Side-chain replacements in a minibinder against an IS110 family transposase

The target was an IS110 family transposase from Pseudomonadota, possibly a single domain of it.

Target sequence: MSHFYLGIDVSKAKLDCALRLSNGKFRAKVVPNSLEGFTALLTWLNAQKAESVQVCMEATGIYWEDVAQHLATNGLTVSVVNPAQIKAYGASRLTRSKTDMVDAKLIADFCAERKPSAWQPRCEAEVTLR

Starting binder sequence: GYELEIRFRDKGGELIIPIPLATDDERFARLFAEYAARELVVYVDFYFNGEMTEAQLEEEVREVRRRVARRAAREVNQ

Co-folded model of the target and the binder:
Amino acid sequence: MSHFYLGIDVSKAKLDCALRLSNGKFRAKVVPNSLEGFTALLTWLNAQKAESVQVCMEATGIYWEDVAQHLATNGLTVSVVNPAQIKAYGASRLTRSKTDMVDAKLIADFCAERKPSAWQPRCEAEVTLR
Amino acid sequence: GYELEIRFRDKGGELIIPIPLATDDERFARLFAEYAARELVVYVDFYFNGEMTEAQLEEEVREVRRRVARRAAREVNQ
């Protein structure tokens, strides 16, 4: 019944994960940005009894692609969000701390409030170099 | 230099992003083209879906160009 929101601050080496509970409090986990880390994240979510989770992360760089795909393949709803929207949302809240976990919580709050669409790559690219 | 053109297609539209490259290094230009096309897909999807304005897309393209240029330059020098 409970719908939880997971914000992920993605970096090359690690994922800072903030699970927003139905009471508005957070549970935090840091895992490596690797298959082992993705497995640990899923195990951790199961331990939280987080059966209905929407995951949100920024479309910054390329390091979000693997975790987004892994979580989607494992049945989670994944939203990949425009970084400009997260930046604007954070500015409106006047946050003082700029740690990776604070960013993960901000992303989770954005997800809960804005309910962004699930991520699905739709367009194809054709490259010409002359 | 090189002239890079990345064409994105969706059922409802087409977007062409021209990127002139001021390098004579073919390996750099090819790496740049590959990485830029991969990174831009998600932003172009946002644009096609009405989730991003043209001005916002242009800003993301500028940031992608900077990031991709640094990555491609590092790989050419390895």

All structures and outcomes described here were computational predictions, and none was measured in a laboratory.

1. Replacement Phe8Ile, in the binder's first strand, left predicted binding essentially unchanged. Isoleucine lay against target Ala125 as phenylalanine had, suggesting that this contact did not require an aromatic ring. Binder Asp45 gained a salt bridge to target Arg122, while binder Tyr43 and Val44 lost some packing. The starting design remained the parent.

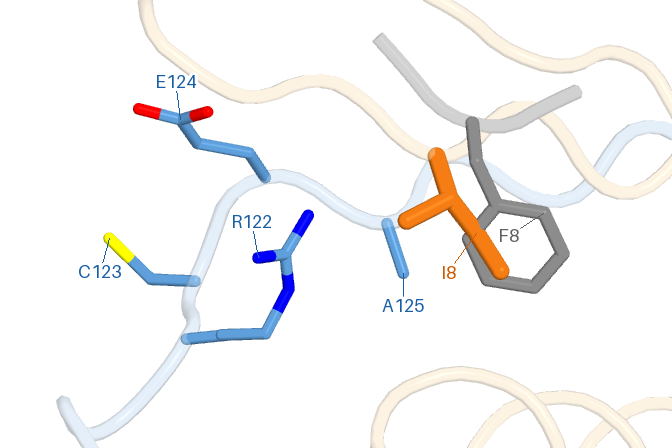
Phe8Ile, with the old side chain in gray, the new one in orange, and target Arg122, Cys123, Glu124 and Ala125 in blue. These views use one predicted model apiece and draw its polar contacts as dashes; only those that persist from model to model count as bonds in the text.

2. Gly1Glu, at the binder's amino terminus, was predicted to be tolerated. Both residues only grazed target Arg130, so the added negative charge found no firm partner. A backbone hydrogen bond appeared between binder Glu51 and target Asn82, but the parent was kept.

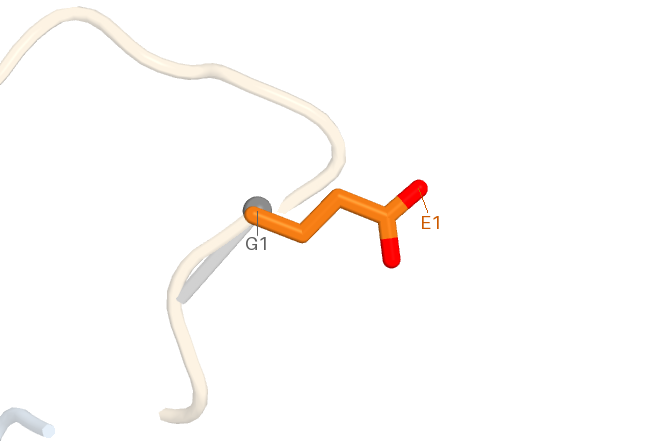
Gly1Glu, with the old binder superimposed on the new pose and no target residue near enough to draw.

3. Combining Gly1Trp with Glu5Asp made no appreciable difference to predicted binding. Tryptophan, despite its bulk, hardly reached target Arg130. In the first strand, binder Asp5 preserved the backbone hydrogen bond to target Thr128 and added a salt bridge to target Arg130, without evident benefit. Neither replacement was retained.

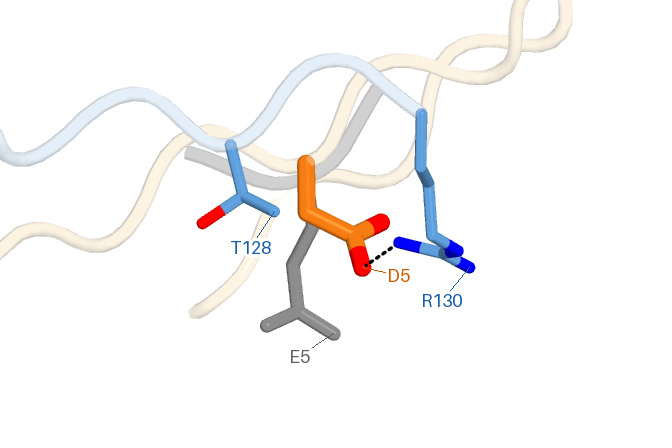
Glu5Asp beside target Thr128 and Arg130.

4. The first-strand mutant Ile6Tyr/Arg9Lys was a poorer predicted binder and was discarded. In the parent, Ile6 had lightly brushed target residues Ala125 to Val127, and Arg9 had made a backbone hydrogen bond to target Glu124 and a salt bridge to target Glu126. The mutant could not be placed reliably on the target, so crowding by tyrosine and altered charge pairing by lysine both remained possible causes.

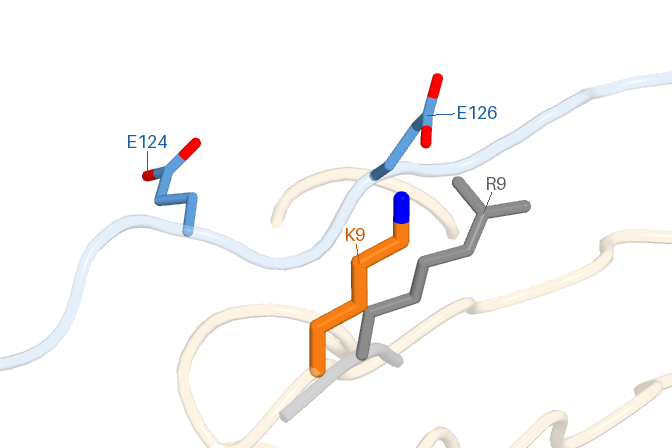
Arg9Lys with target Glu124 and Glu126.

5. With Glu5Arg and Val41Leu, predicted binding stayed about the same, and the parent stood. The backbone hydrogen bond from binder position 5 to target Thr128 survived the charge reversal, as a main-chain interaction often can. In the binder's first helix, leucine simply took over valine's nonpolar contact with target Cys123.

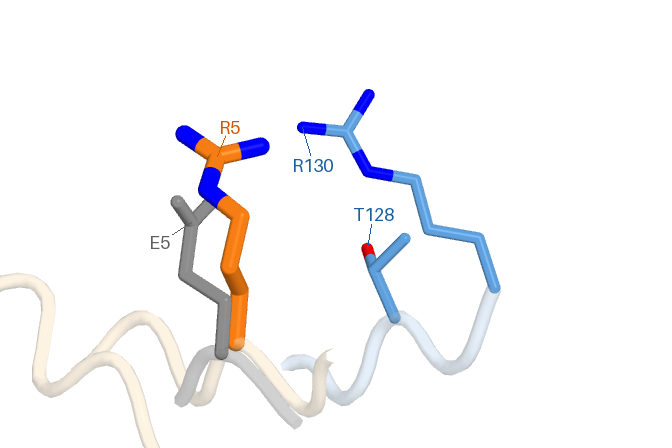
Glu5Arg near target Thr128 and Arg130.

6. Val41Arg improved predicted binding. Arginine still rested against target Cys123 but also donated a hydrogen bond to its backbone. Neither valine nor leucine has a side chain able to do this, so the gain plausibly came from a long nonpolar stem ending in a polar group. This mutant became the parent.

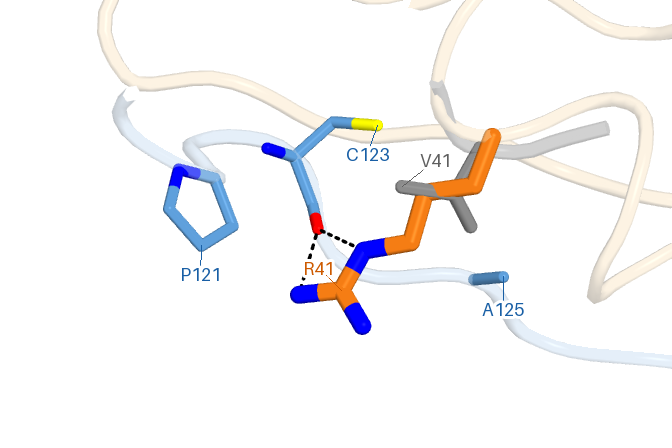
Val41Arg with target Pro121, Cys123 and Ala125.

7. The pair Glu5Lys and Asp45Tyr was predicted to be severely damaging and was not kept. No dependable model of the complex emerged. Binder Asp45, in the first helix, had hydrogen-bonded to the backbone of target Arg122 and Cys123, a role suited to a compact carboxylate. Since position 5 had accepted arginine, the bulky tyrosine was the likelier cause, although it was not tested alone.

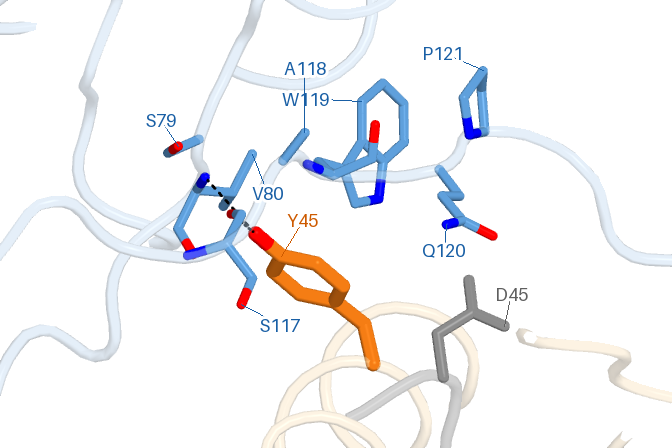
Asp45Tyr with target Ser79, Val80 and the stretch from Ser117 to Pro121.

8. Arg7His together with Tyr43Arg greatly reduced predicted binding, so the parent was retained. Binder Arg7 had paired with target Glu126 through the backbone, and binder Tyr43, in the first helix, had hydrogen-bonded to the backbone of target Ala59. Either site might have been disturbed, but the mutant's position was too uncertain to tell.

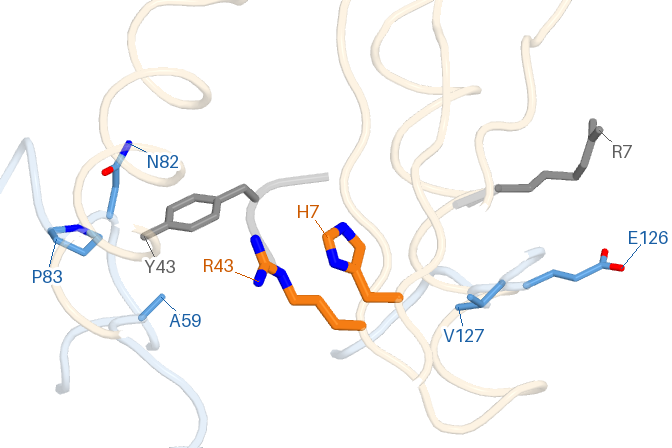
Tyr43Arg and Arg7His, superimposed on the parent's pose, with target Ala59, Asn82, Pro83, Glu126 and Val127.

9. The mutant carrying Phe46Met and Glu60Gln was a much better predicted binder and became the parent. In the first helix, Phe46 had contacted target Ala59, Val81 and Asn82, whereas methionine lay along target Val80, Val81 and Asn82, perhaps because a flexible chain fitted there more easily. Binder Gln60, in the second helix, just reached target Pro83, where glutamate had made no lasting contact. Binder Glu51 also gained a hydrogen bond to target Ser117, and binder Tyr43 and Met52 regained packing. The contributions of the two replacements could not be separated.

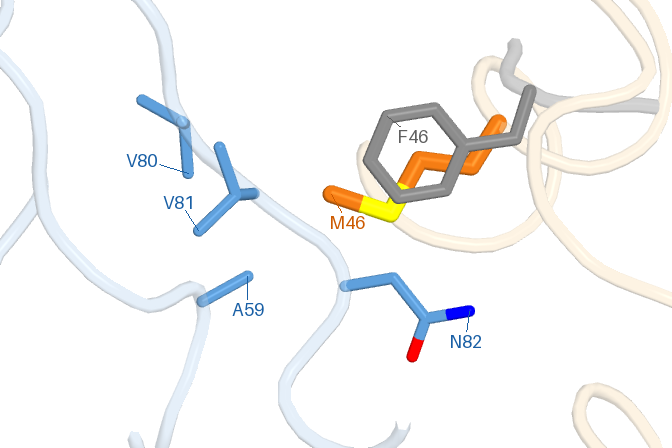
Phe46Met with target Ala59, Val80, Val81 and Asn82.

10. Met46Glu sharply reduced predicted binding and was rejected. Methionine had covered a largely nonpolar patch around target Val80 and Val81, and with glutamate no reliable bound arrangement was found. The cost of burying a charge where phenylalanine and methionine had both fitted was a probable explanation.

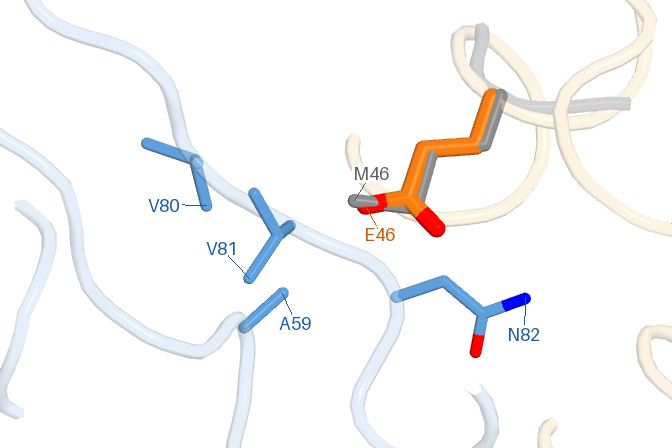
Met46Glu, overlaid on the parent's pose, with target Ala59, Val80, Val81 and Asn82.

11. Predicted binding was unchanged by Phe48Leu, near the end of the first helix. The ring had touched target Cys123, whereas leucine made no persistent target contact, implying that this piece of packing contributed little. The parent kept Phe48.

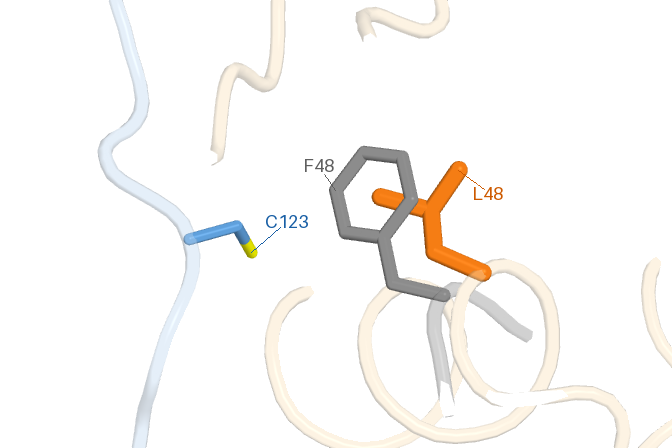
Phe48Leu and target Cys123.

12. The triple replacement Leu21Ile, Phe28Tyr and Gln56Glu was predicted to be advantageous, and all three were carried forward. Binder position 21, in the second strand, still only skimmed target Leu129, and position 28, in the first helix, remained without a stable target contact. In the second helix, Glu56 hydrogen-bonded to target Asn82 and leaned on target Ala84, just as glutamine had. Binder Arg41 gained packing against target Pro121, but the contacts at the replaced sites did not explain the improvement.

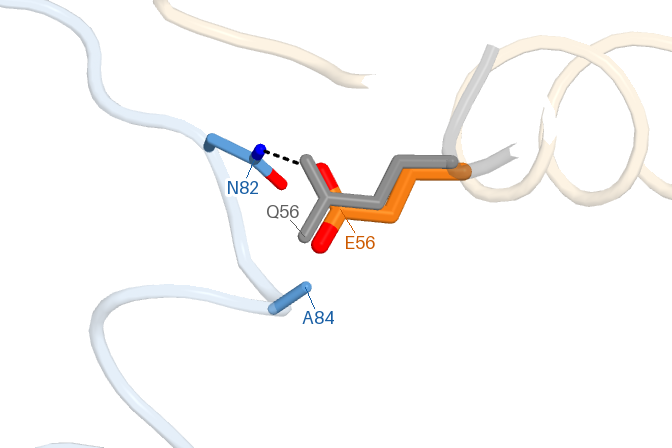
Gln56Glu with target Asn82 and Ala84.

13. Introducing Phe8Lys and Ala33Lys gave a far poorer predicted binder, which was set aside. Binder Lys8 kept phenylalanine's contact with target Ala125 but lost that with Cys123. In the first helix, Lys33 pressed against target Val127 and Leu129, where alanine had scarcely met Val127. Despite some new packing elsewhere, binder Leu4 parted from target Leu129, and binder Arg9 lost its backbone bond to target Glu124. One or both charges may have unsettled the nonpolar face of the paired strands.

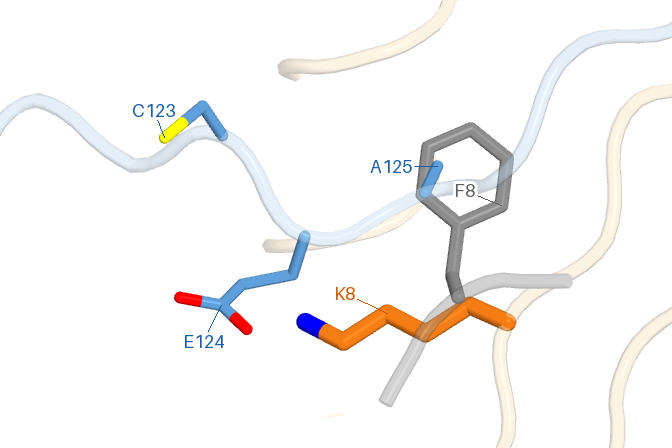
Phe8Lys with target Cys123, Glu124 and Ala125.

14. Arg41Pro was predicted to be highly damaging, and arginine stayed. Proline touched target Ala125 but gave up the packing against target Pro121 and Cys123 and the hydrogen bond to the latter. Binder Arg9 and Asp45 also lost hydrogen bonds to the backbone of target Glu124 and Arg122, respectively. Lacking an amide hydrogen, proline probably distorted the helix as well as removing arginine's interactions.

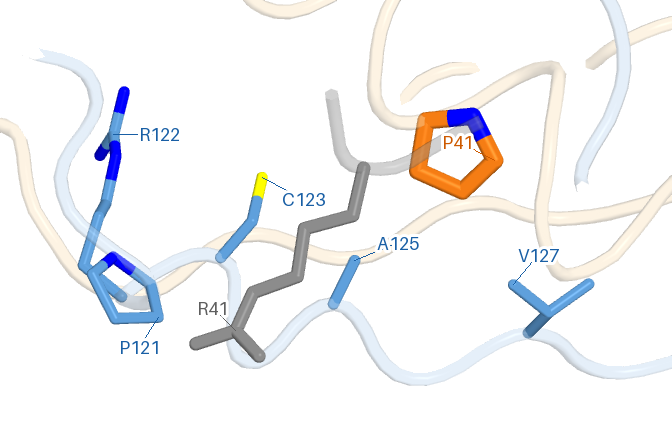
Arg41Pro with target Pro121, Arg122, Cys123, Ala125 and Val127.

15. Val44Ser combined with Met52Gln left predicted binding much reduced, and neither was adopted. In the first helix, serine lost valine's contact with target Cys123. In the following loop, glutamine exchanged methionine's packing against target Asn82 for a hydrogen bond. Binder Arg41 also lost its contact with target Pro121 and its hydrogen bond to target Cys123. Polar groups seemed poor substitutes for nonpolar packing at one or both sites.

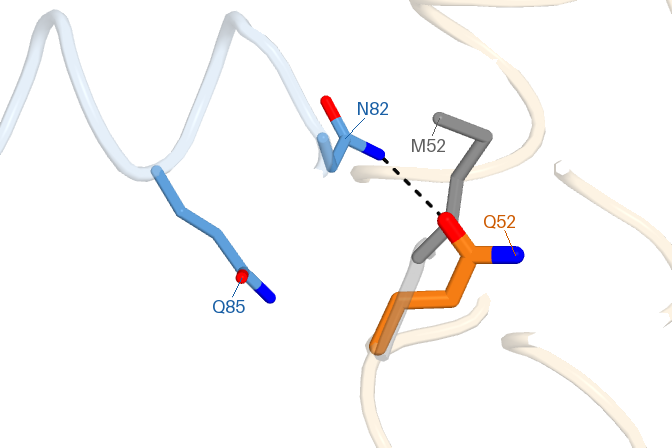
Met52Gln with target Asn82 and Gln85.

16. The reversion Ile21Leu was predicted to be tolerated, and the parent kept isoleucine. Either isomer made only glancing contact with target Leu129. This suggested that the gain in mutant 12 had come from Phe28Tyr, Gln56Glu or both.

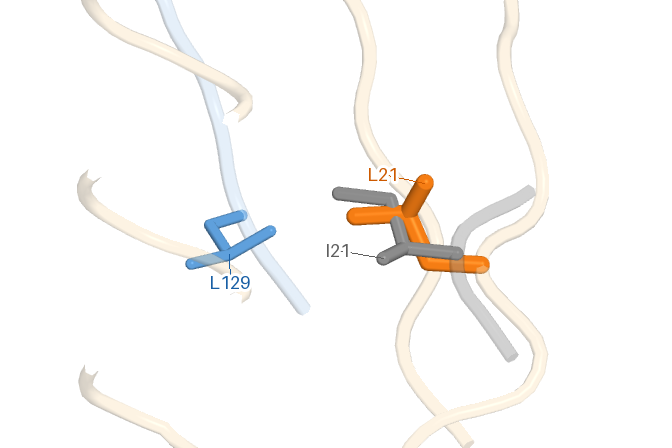
Ile21Leu beside target Leu129.

The best design was mutant 12, a far better predicted binder than the starting design, with a confidently modelled interface. It carried Leu21Ile, Phe28Tyr, Val41Arg, Phe46Met, Gln56Glu and Glu60Gln.

Final binder sequence: GYELEIRFRDKGGELIIPIPIATDDERYARLFAEYAARELRVYVDMYFNGEMTEAELEEQVREVRRRVARRAAREVNQ

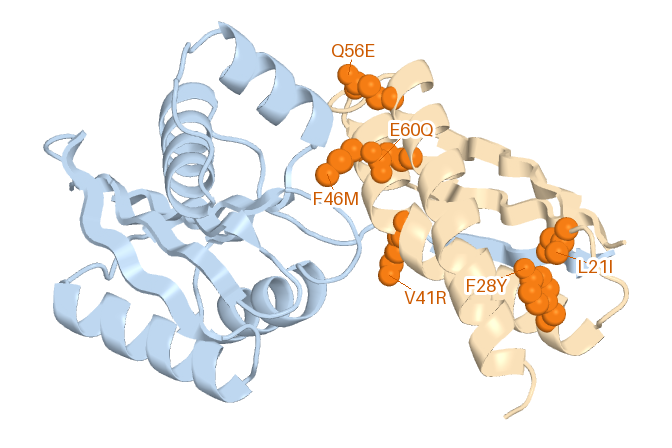
The final complex, with the target in pale blue, the binder in pale orange and the side chains that differ from the start as orange spheres.

Against this target, the predictions favored a binder strand whose positions 3, 5, 7 and 9 paired through the backbone with target residues Glu124 to Arg130. The side chain at binder position 5 could carry either charge, while hydrophobic groups at positions 2, 4 and 8 covered target Leu129 and Ala125.

At the target loop from Pro121 to Cys123, they favored side chains able to hydrogen-bond to the backbone, namely binder Arg41 and Asp45, with nonpolar Val44 alongside. Around target Val80 to Ala84, the favored arrangement had flexible, nonpolar methionines at binder positions 46 and 52 and a hydrogen-bonding partner for target Asn82 at position 56, while binder Tyr43 engaged nearby target Ala59.

The clearest things to avoid in the binder were proline at position 41 and a negative charge at 46. Also disfavored, though tested only in pairs, were tyrosine at 45, lysines at 8 and 33, polar residues at 44 and 52, Ile6Tyr with Arg9Lys, and Arg7His with Tyr43Arg.